How can one small protein surface complement both greasy and charged side chains? The site on this target, a DUF86 domain-containing protein from Bacteroidales, is mostly helical and mixes hydrophobic residues with acids, histidines and an arginine. A binder has to cover the nonpolar parts while replacing the hydrogen bonds that buried polar groups can no longer make with water.

The target sequence is: MREKVRDKGRLEHILEQLQNVESFLSGKTLADLQADKILQYAVIKSIEIIGEAAYMLSNEFRTQHSEVEWDGIIRMRHVLVHGYYQISVPLVWSIIEEDLPSFKEQIVKLLEITNTSRQTF

The starting binder, a nanobody, is: QWQLVESGGGLVQAGGSLRLSCTASGFSVRSYLMGWYRQTAGNEREWVAFIYGPRSIAYADSVKGRFTISRDNAKNTVYLQMNSLKPEDTAVYYCAALIDEDGVVEWYWGQGTPVTVSS

A model of the two together, with the target as the first chain:
């Protein structure tokens, strides 16, 4: 099994979902998110995919890049999906506005590192 | 074993302030969703505040601008600073953590700390 190829694919999926969240919420407010169940589910699903992809990264990759708070990203999906009828839309909004932008910057840097390493002999 | 211990509750006059503390053992507060709930007699527990990750915080509308949740990772402690207290804030306050253990996701609760706000 080629762990590096699988890890790159997981990083690409994470970036795609981060971009999807940005697109879904373009021009939206917290009040818009509170009022729109379809939008809530789309955002929550994207966050779930991000957490699952981070969970599936190899242990070696996560250890090598411990500057990323992987455990927090991975556990994020549990906040949103595991049967909590009291999922707080304000908390989901705070995660998107306060945590995800810096995480996206980290993912972009990791993809650049992974691409550069593949090009060396 | 995992434990949450609340402290700082008591009797205070309306307009006053209290600071609740919740010290965790067995896990790191920085890694989990932590929060405060409150409960009056005969009612379900009501969400008050959450703290998650490096910067994510949320409040119930009834406490926004008056309550502040915070965390001291070195002391493994979560705080609820309650200002401008009203008689309606009278409740037992519970610290809560959402814990993932081997694919089982459960809420862990403290024993509660009573807060009484008199007019």
């Amino acid at each position: 099994m080629r762990e590096k190829v699988r890890d790159k694919g997981r990083l690409e999926h994470i970036l795609e979902q981060l971009q999807n969240v940005e697109s879904f919420l373009s021009g939206k407010t917290l009040a818009d998110l509170q009022a729109d169940k379809i939008l809530q589910y789309a955002v929550i699903k994207s966050i779930e995919i991000i957490g699952e992809a981070a969970y599936m990264l190899s242990n070696e990759f996560r250890t090598q890049h411990s500057e990323v708070e992987w455990d927090g990203i991975i556990r994020m999906r549990h906040v949103l999906v595991h049967g909590y009828y009291q999922i707080s839309v304000p908390l989901v909004w705070s995660i998107i506005e306060e945590d995800l932008p810096s995480f996206k910057e980290q993912i972009v840097k990791l993809l650049e590192i992974t691409n550069t390493s593949r090009q060396t002999f | 074993q995992w434990q949450l211990v609340e402290s700082g509750g008591g009797l205070v006059q309306a307009g006053g302030s209290l600071r609740l503390s919740c010290t965790a053992s067995g896990f790191s507060v920085r890694s989990y969703l932590m929060g405060w709930y409150r409960q009056t007699a005969g009612n379900e527990r009501e969400w008050v505040a959450f703290i998650y990750g490096p910067r994510s915080i949320a409040y119930a509308d009834s406490v926004k601008g008056r309550f502040t949740i915070s965390r001291d990772n070195a002391k493994n402690t979560v705080y609820l600073q309650m200002n401008s207290l009203k008689p309606e804030d009278t409740a037992v306050y519970y610290c809560a953590a959402l814990i993932d253990e081997d694919g089982v996701v459960e809420w862990y609760w403290g024993q509660g700390t009573p807060v009484t706000v008199s007019s």

Numbering runs sequentially along each chain and follows no antibody scheme. Every structure here, like every gain, loss or tie, is a computed estimate and not a measurement. Each mutant is made from and compared with the parent sequence, meaning the best design so far.

What does D100H do? In the binder's CDR3 loop, D100 lies against target H78 and hydrogen bonds to it.

Result: The mutant is predicted to bind far more weakly, and its position on the target is uncertain. A small carboxylate probably suits target H78 and nearby R75 better than a bulkier, mostly neutral ring.

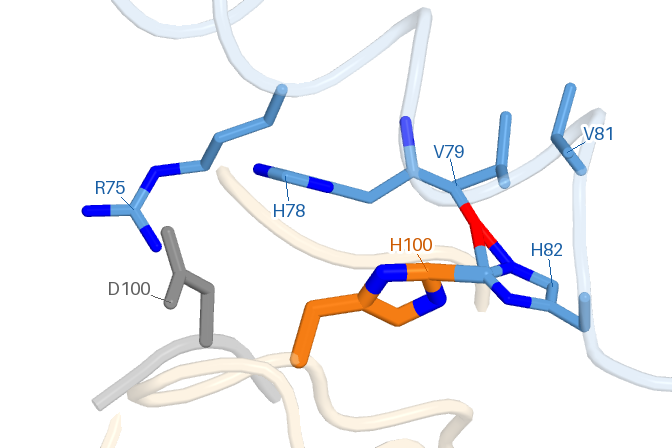
D100H is shown with target R75, H78, V79 and H82, the old side chain in gray, the new one in orange and the target residues in blue. Dashes in these pictures mark polar contacts in a single prediction; the description keeps to bonds found in a majority of the models.

How does S31A/Y32F/F50D compare? Binder S31 grazes target R75, binder Y32 rests on that arginine and hydrogen bonds to it, and binder F50 contacts target L91.

Result: It ranks about the same and is not kept. A31 still grazes R75, F32 keeps the contact without the hydrogen bond, and D50 still meets L91. Binder W47 and L98 gain contacts with target P90 and H82, respectively, while binder S56 loses a hydrogen bond to the backbone of target S94. These changes may offset one another.

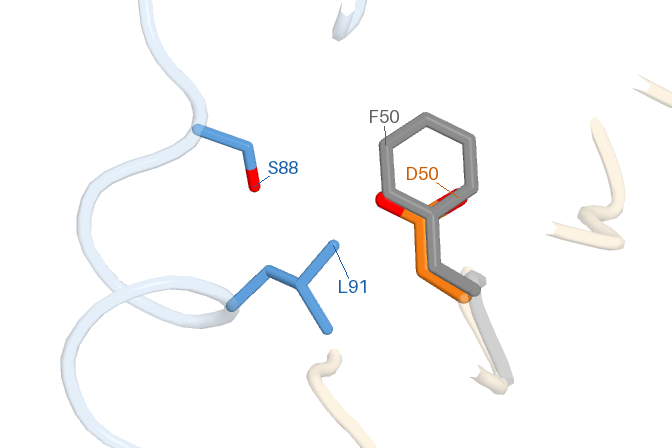
F50D is shown with target S88 and L91.

What follows from Y52R/R55Y/V105I? In CDR2, Y52 sits against target G72, M76, V79 and I95, hydrogen bonding to the backbone of the first two. Binder R55 forms hydrogen bonds with target E98, D99 and S102, while V105 in CDR3 touches target H78 and H82.

Result: The combination is predicted to weaken binding greatly, and no reliable complex emerges. Placing a charge in the largely nonpolar surroundings of Y52 is a plausible cause, though the other mutations may contribute.

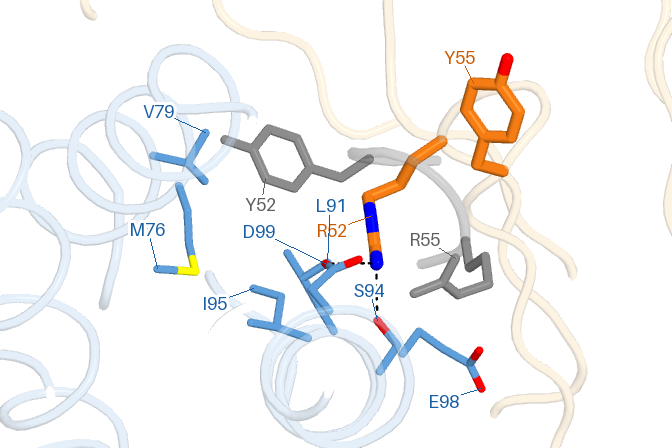
Y52R and R55Y are shown with target M76, V79, I95, E98 and D99.

Where does S31D/Y32F/P54G rank? The two CDR1 residues face target R75, and P54 in CDR2 leans on target D99.

Result: It ranks lower, with contacts too uncertain to describe. Y32F has already appeared in a neutral mutant, which casts some suspicion on the other two mutations. Glycine might loosen CDR2, but its effect is not isolated.

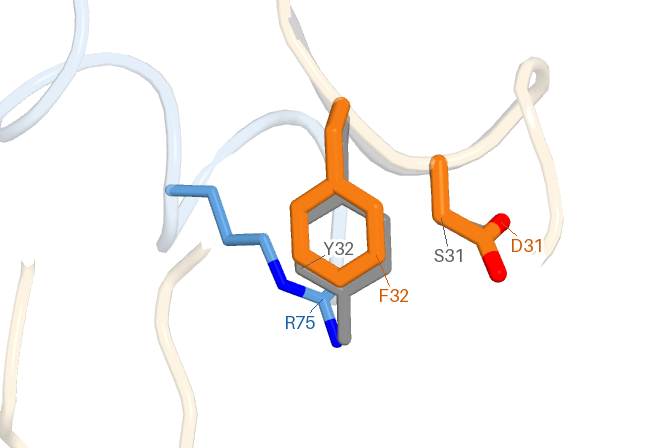
Y32F and S31D are shown beside target R75.

What is the effect of F50W/S56R/E106D? Binder F50 touches target L91, and binder S56 hydrogen bonds to target D99 and the backbone of S94 and I95. E106 in CDR3 has no consistent partner.

Result: Much weaker binding is predicted, without a dependable binding geometry. Arginine may look attractive beside an aspartate, but it probably cannot fit where serine tucks against the helix. The larger tryptophan could add crowding.

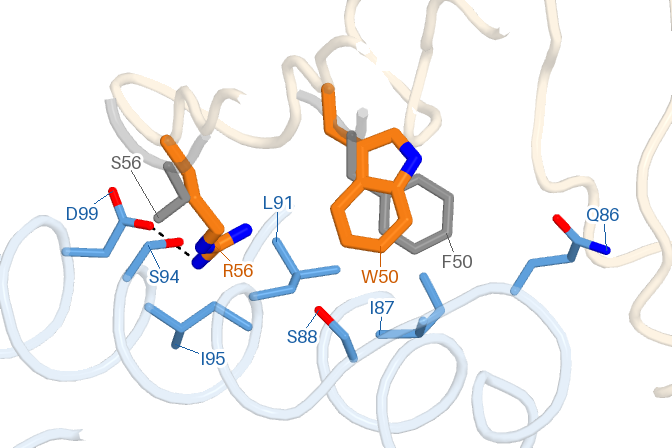
S56R and F50W are shown with target S88, L91, S94, I95 and D99.

How does W107M fare? This CDR3 tryptophan only brushes target Y84.

Result: The mutation is predicted to diminish binding, and the methionine's contacts cannot be assigned. So light an original contact hardly explains the loss. The broad ring may help to support the shape of CDR3.

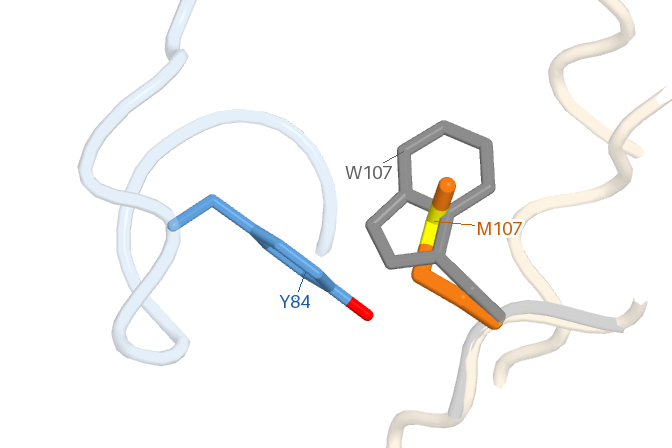
W107M, laid onto the parent's pose, is shown with target Y84.

What happens with I57L? In CDR2, I57 hydrogen bonds through its backbone to target S94.

Result: Predicted binding is essentially unchanged, and the starting design remains the parent sequence. L57 makes the same bond, presumably because exchanging similar side chains leaves the main chain in place.

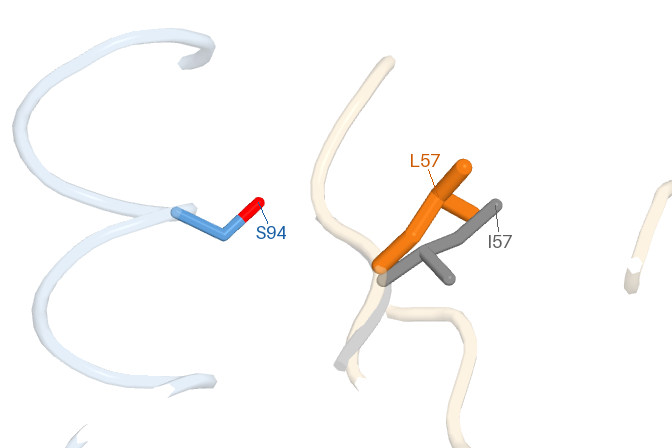
I57L is shown next to target S94.

How does P54N/L98F/V105Q affect binding? Binder P54 meets target D99. In CDR3, L98 rests on target V79, and V105 on target H78 and H82.

Result: This mutant is predicted to bind more weakly and cannot be placed with confidence. A larger ring at 98 or a polar group at 105 could disturb the fit of CDR3, but neither effect can be separated from that of P54N.

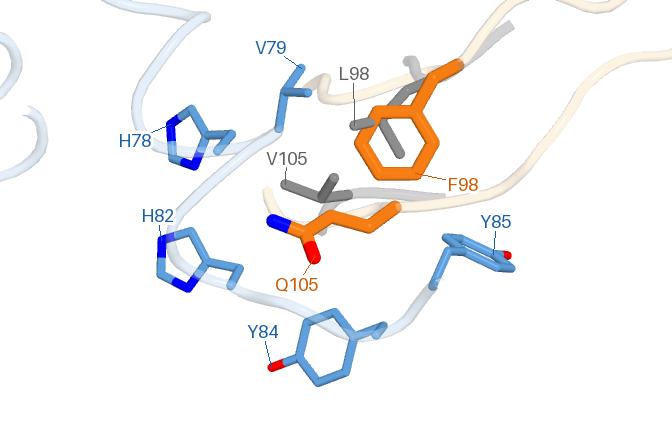
V105Q and L98F are shown with target H78, V79, H82 and Y84.

What does G53F do? G53 in CDR2 has no side chain and makes only glancing contact with target D99.

Result: The mutation is predicted to strengthen binding, and this mutant becomes the parent sequence. F53 lies against target E69, although binder R55 no longer rests against target E98. The ring probably covers target surface that glycine leaves open; even a glutamate offers nonpolar carbons along its side chain.

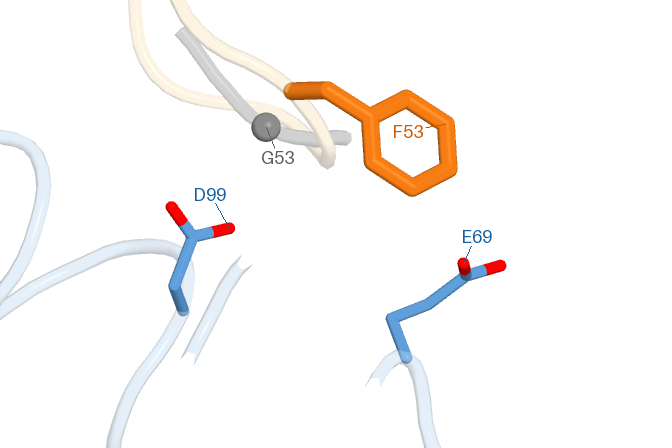
G53F is shown with target E69 and D99.

Where does W107Q rank? In the new parent sequence, binder W107 sits against target Y84.

Result: It ranks far lower, and the modelled complex is unreliable. Since neither methionine nor glutamine replaces tryptophan well, a large aromatic group seems useful here, whether for touching the target or for bracing the loop.

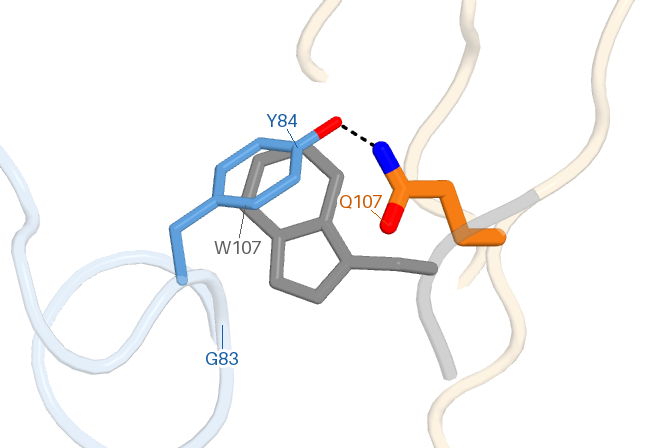
W107Q is shown with target G83 and Y84.

What comes of L33I/F53V/L98Y? L33 in CDR1 touches target V79 and L91, binder F53 touches target E69, and binder L98 also meets target V79.

Result: Together they are predicted to diminish binding sharply, leaving the new contacts unknown. Reshaping both leucines around V79 may spoil a close hydrophobic fit, and valine at 53 has less reach than phenylalanine. No one mutation can be blamed.

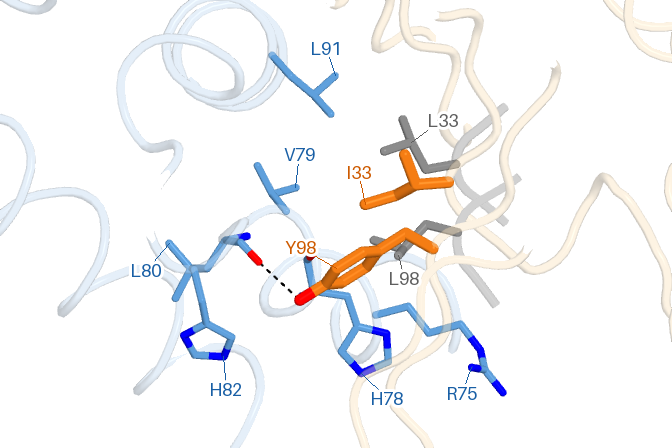
L98Y and L33I are shown with target H78, V79, H82 and L91.

How does Y52T compare? Binder Y52 spans target G72, M76, V79 and I95 and hydrogen bonds to the target backbone.

Result: The mutant is predicted to bind far more weakly, with no trustworthy placement. Threonine keeps a hydroxyl but is probably too short to reach the backbone or cover the hydrophobic patch. This single mutation supports the earlier suspicion about Y52R.

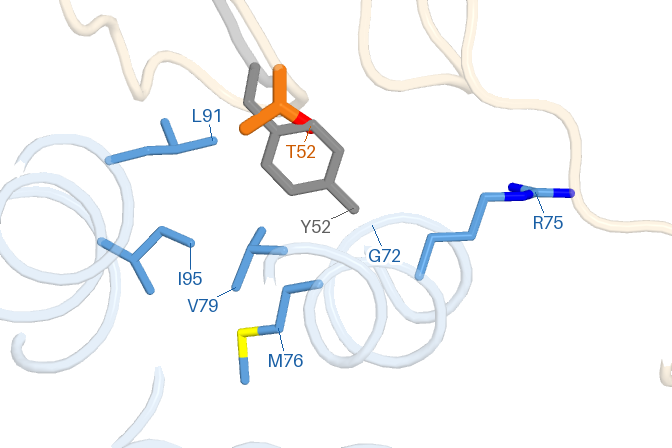
Y52T is shown with target G72, M76, V79 and I95.

What is the effect of D100Y? In the current parent sequence, binder D100 lies against target R75 and H78, hydrogen bonds to both and forms a salt bridge with R75.

Result: It is predicted to weaken binding. Y100 still touches H78, but the polar interactions are gone. Binder F50, V105 and W107 also lose contact with target S88, H78 and Y84, respectively. As with histidine, a ring appears to be a poor substitute for the compact acid.

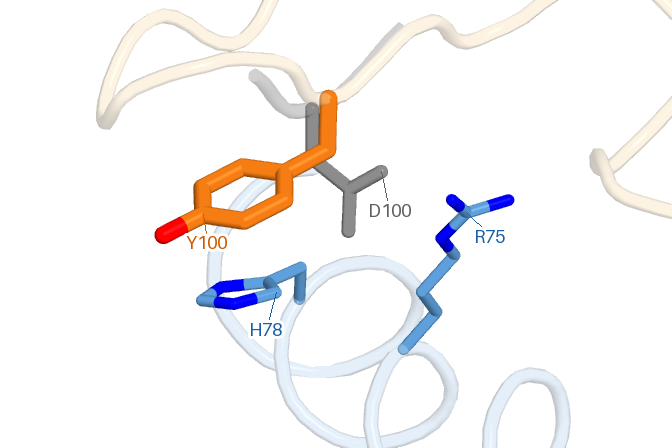
D100Y is shown with target R75 and H78.

How does R30Q/S31D/L98V fare? R30 in CDR1 forms a salt bridge with target E69, binder S31 skims target R75, and binder L98 contacts target V79.

Result: The mutant ranks far lower, and its interface is unresolved. Removing a positive charge and adding a negative one may be unfavorable near E69, while the shorter valine may fall short of V79. Any of the three could be responsible.

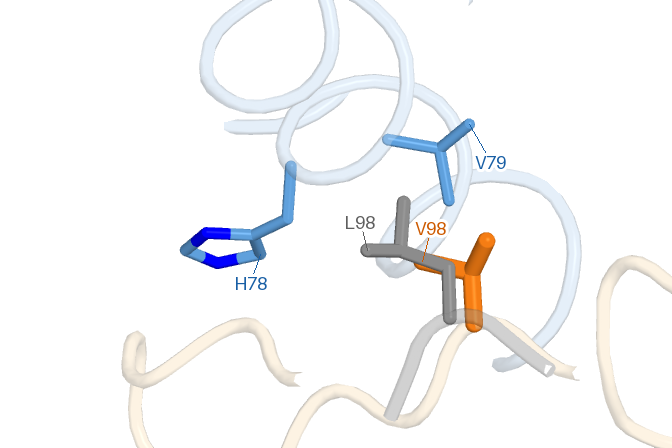
L98V is shown with target H78 and V79.

What happens with S31A/F53M/Y59E? Binder S31 lightly touches target R75, binder F53 rests on target E69, and Y59 in CDR2 grazes target P90.

Result: This mutant is predicted to bind more tightly and becomes the parent sequence. M53 nestles against target G72, I73 and D99, A31 brushes target D71 and R75, and E59 has no regular partner. Binder W107 loses its contact with target Y84. Flexible methionine may follow the helical surface better than a rigid ring, but the gain belongs to the three mutations together.

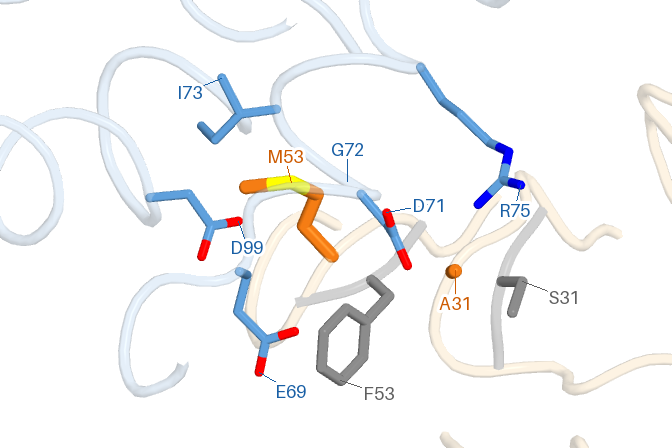
F53M and S31A are shown with target E69, D71, G72, I73, R75 and D99.

What does P54Q do? In this parent sequence, binder P54 makes only faint contact with target E69 and D99.

Result: The mutation is predicted to boost binding and is carried forward. The backbone of Q54 hydrogen bonds to target E69. Proline lacks a backbone NH, so supplying one is a likely explanation. Glycine and asparagine also have one, but their lower-ranking mutants carry other mutations and come from a different parent.

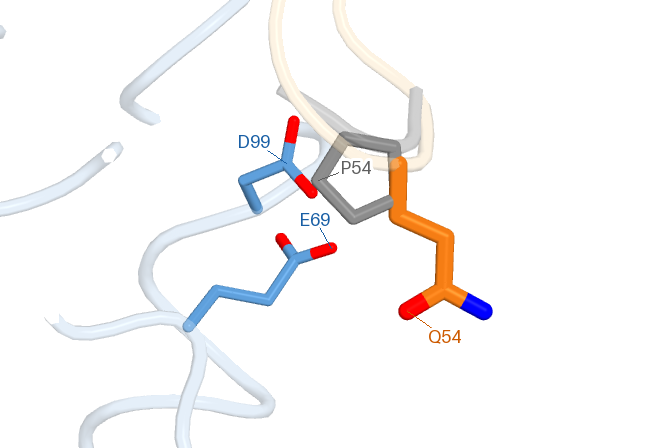
P54Q is shown with target E69 and D99.

The best design overall carries S31A/G53M/P54Q/Y59E. It ranks far higher than the start, and its interface is predicted with moderate confidence.

Its sequence is: QWQLVESGGGLVQAGGSLRLSCTASGFSVRAYLMGWYRQTAGNEREWVAFIYMQRSIAEADSVKGRFTISRDNAKNTVYLQMNSLKPEDTAVYYCAALIDEDGVVEWYWGQGTPVTVSS

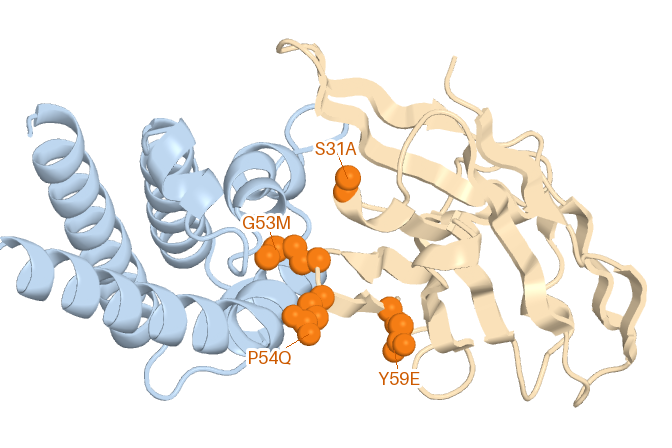
The whole final complex is shown with the target in pale blue, the binder in pale orange and the side chains that differ from the start as orange spheres.

What, then, does this target want from a binder? The predictions favor a hydrophobic center, with binder Y52 covering target M76, V79 and I95 while hydrogen bonding to the helix backbone. Binder L33 and L98 flank target V79. Keeping both leucines looks prudent, although they are changed only alongside other residues.

Around that center, the predictions favor a sizeable nonpolar side chain at binder position 53, such as methionine or phenylalanine, and glutamine at 54, whose backbone can bond to target E69. They also favor aspartate at 100, facing target H78 and R75, and tryptophan at 107, which touches target H82 in the final model. With less direct support, they favor a small polar residue at 56 beside target D99 and arginine at 30 opposite target E69. Leucine serves about as well as isoleucine at 57, where the backbone makes the contact.

The clearest changes to avoid, by these predictions, are shrinking binder Y52, putting a ring in place of D100 and removing the aromatic group of W107. Arginine at 52 or 56 and aspartate at 31 are also suspect, though each appears only in combination with other mutations.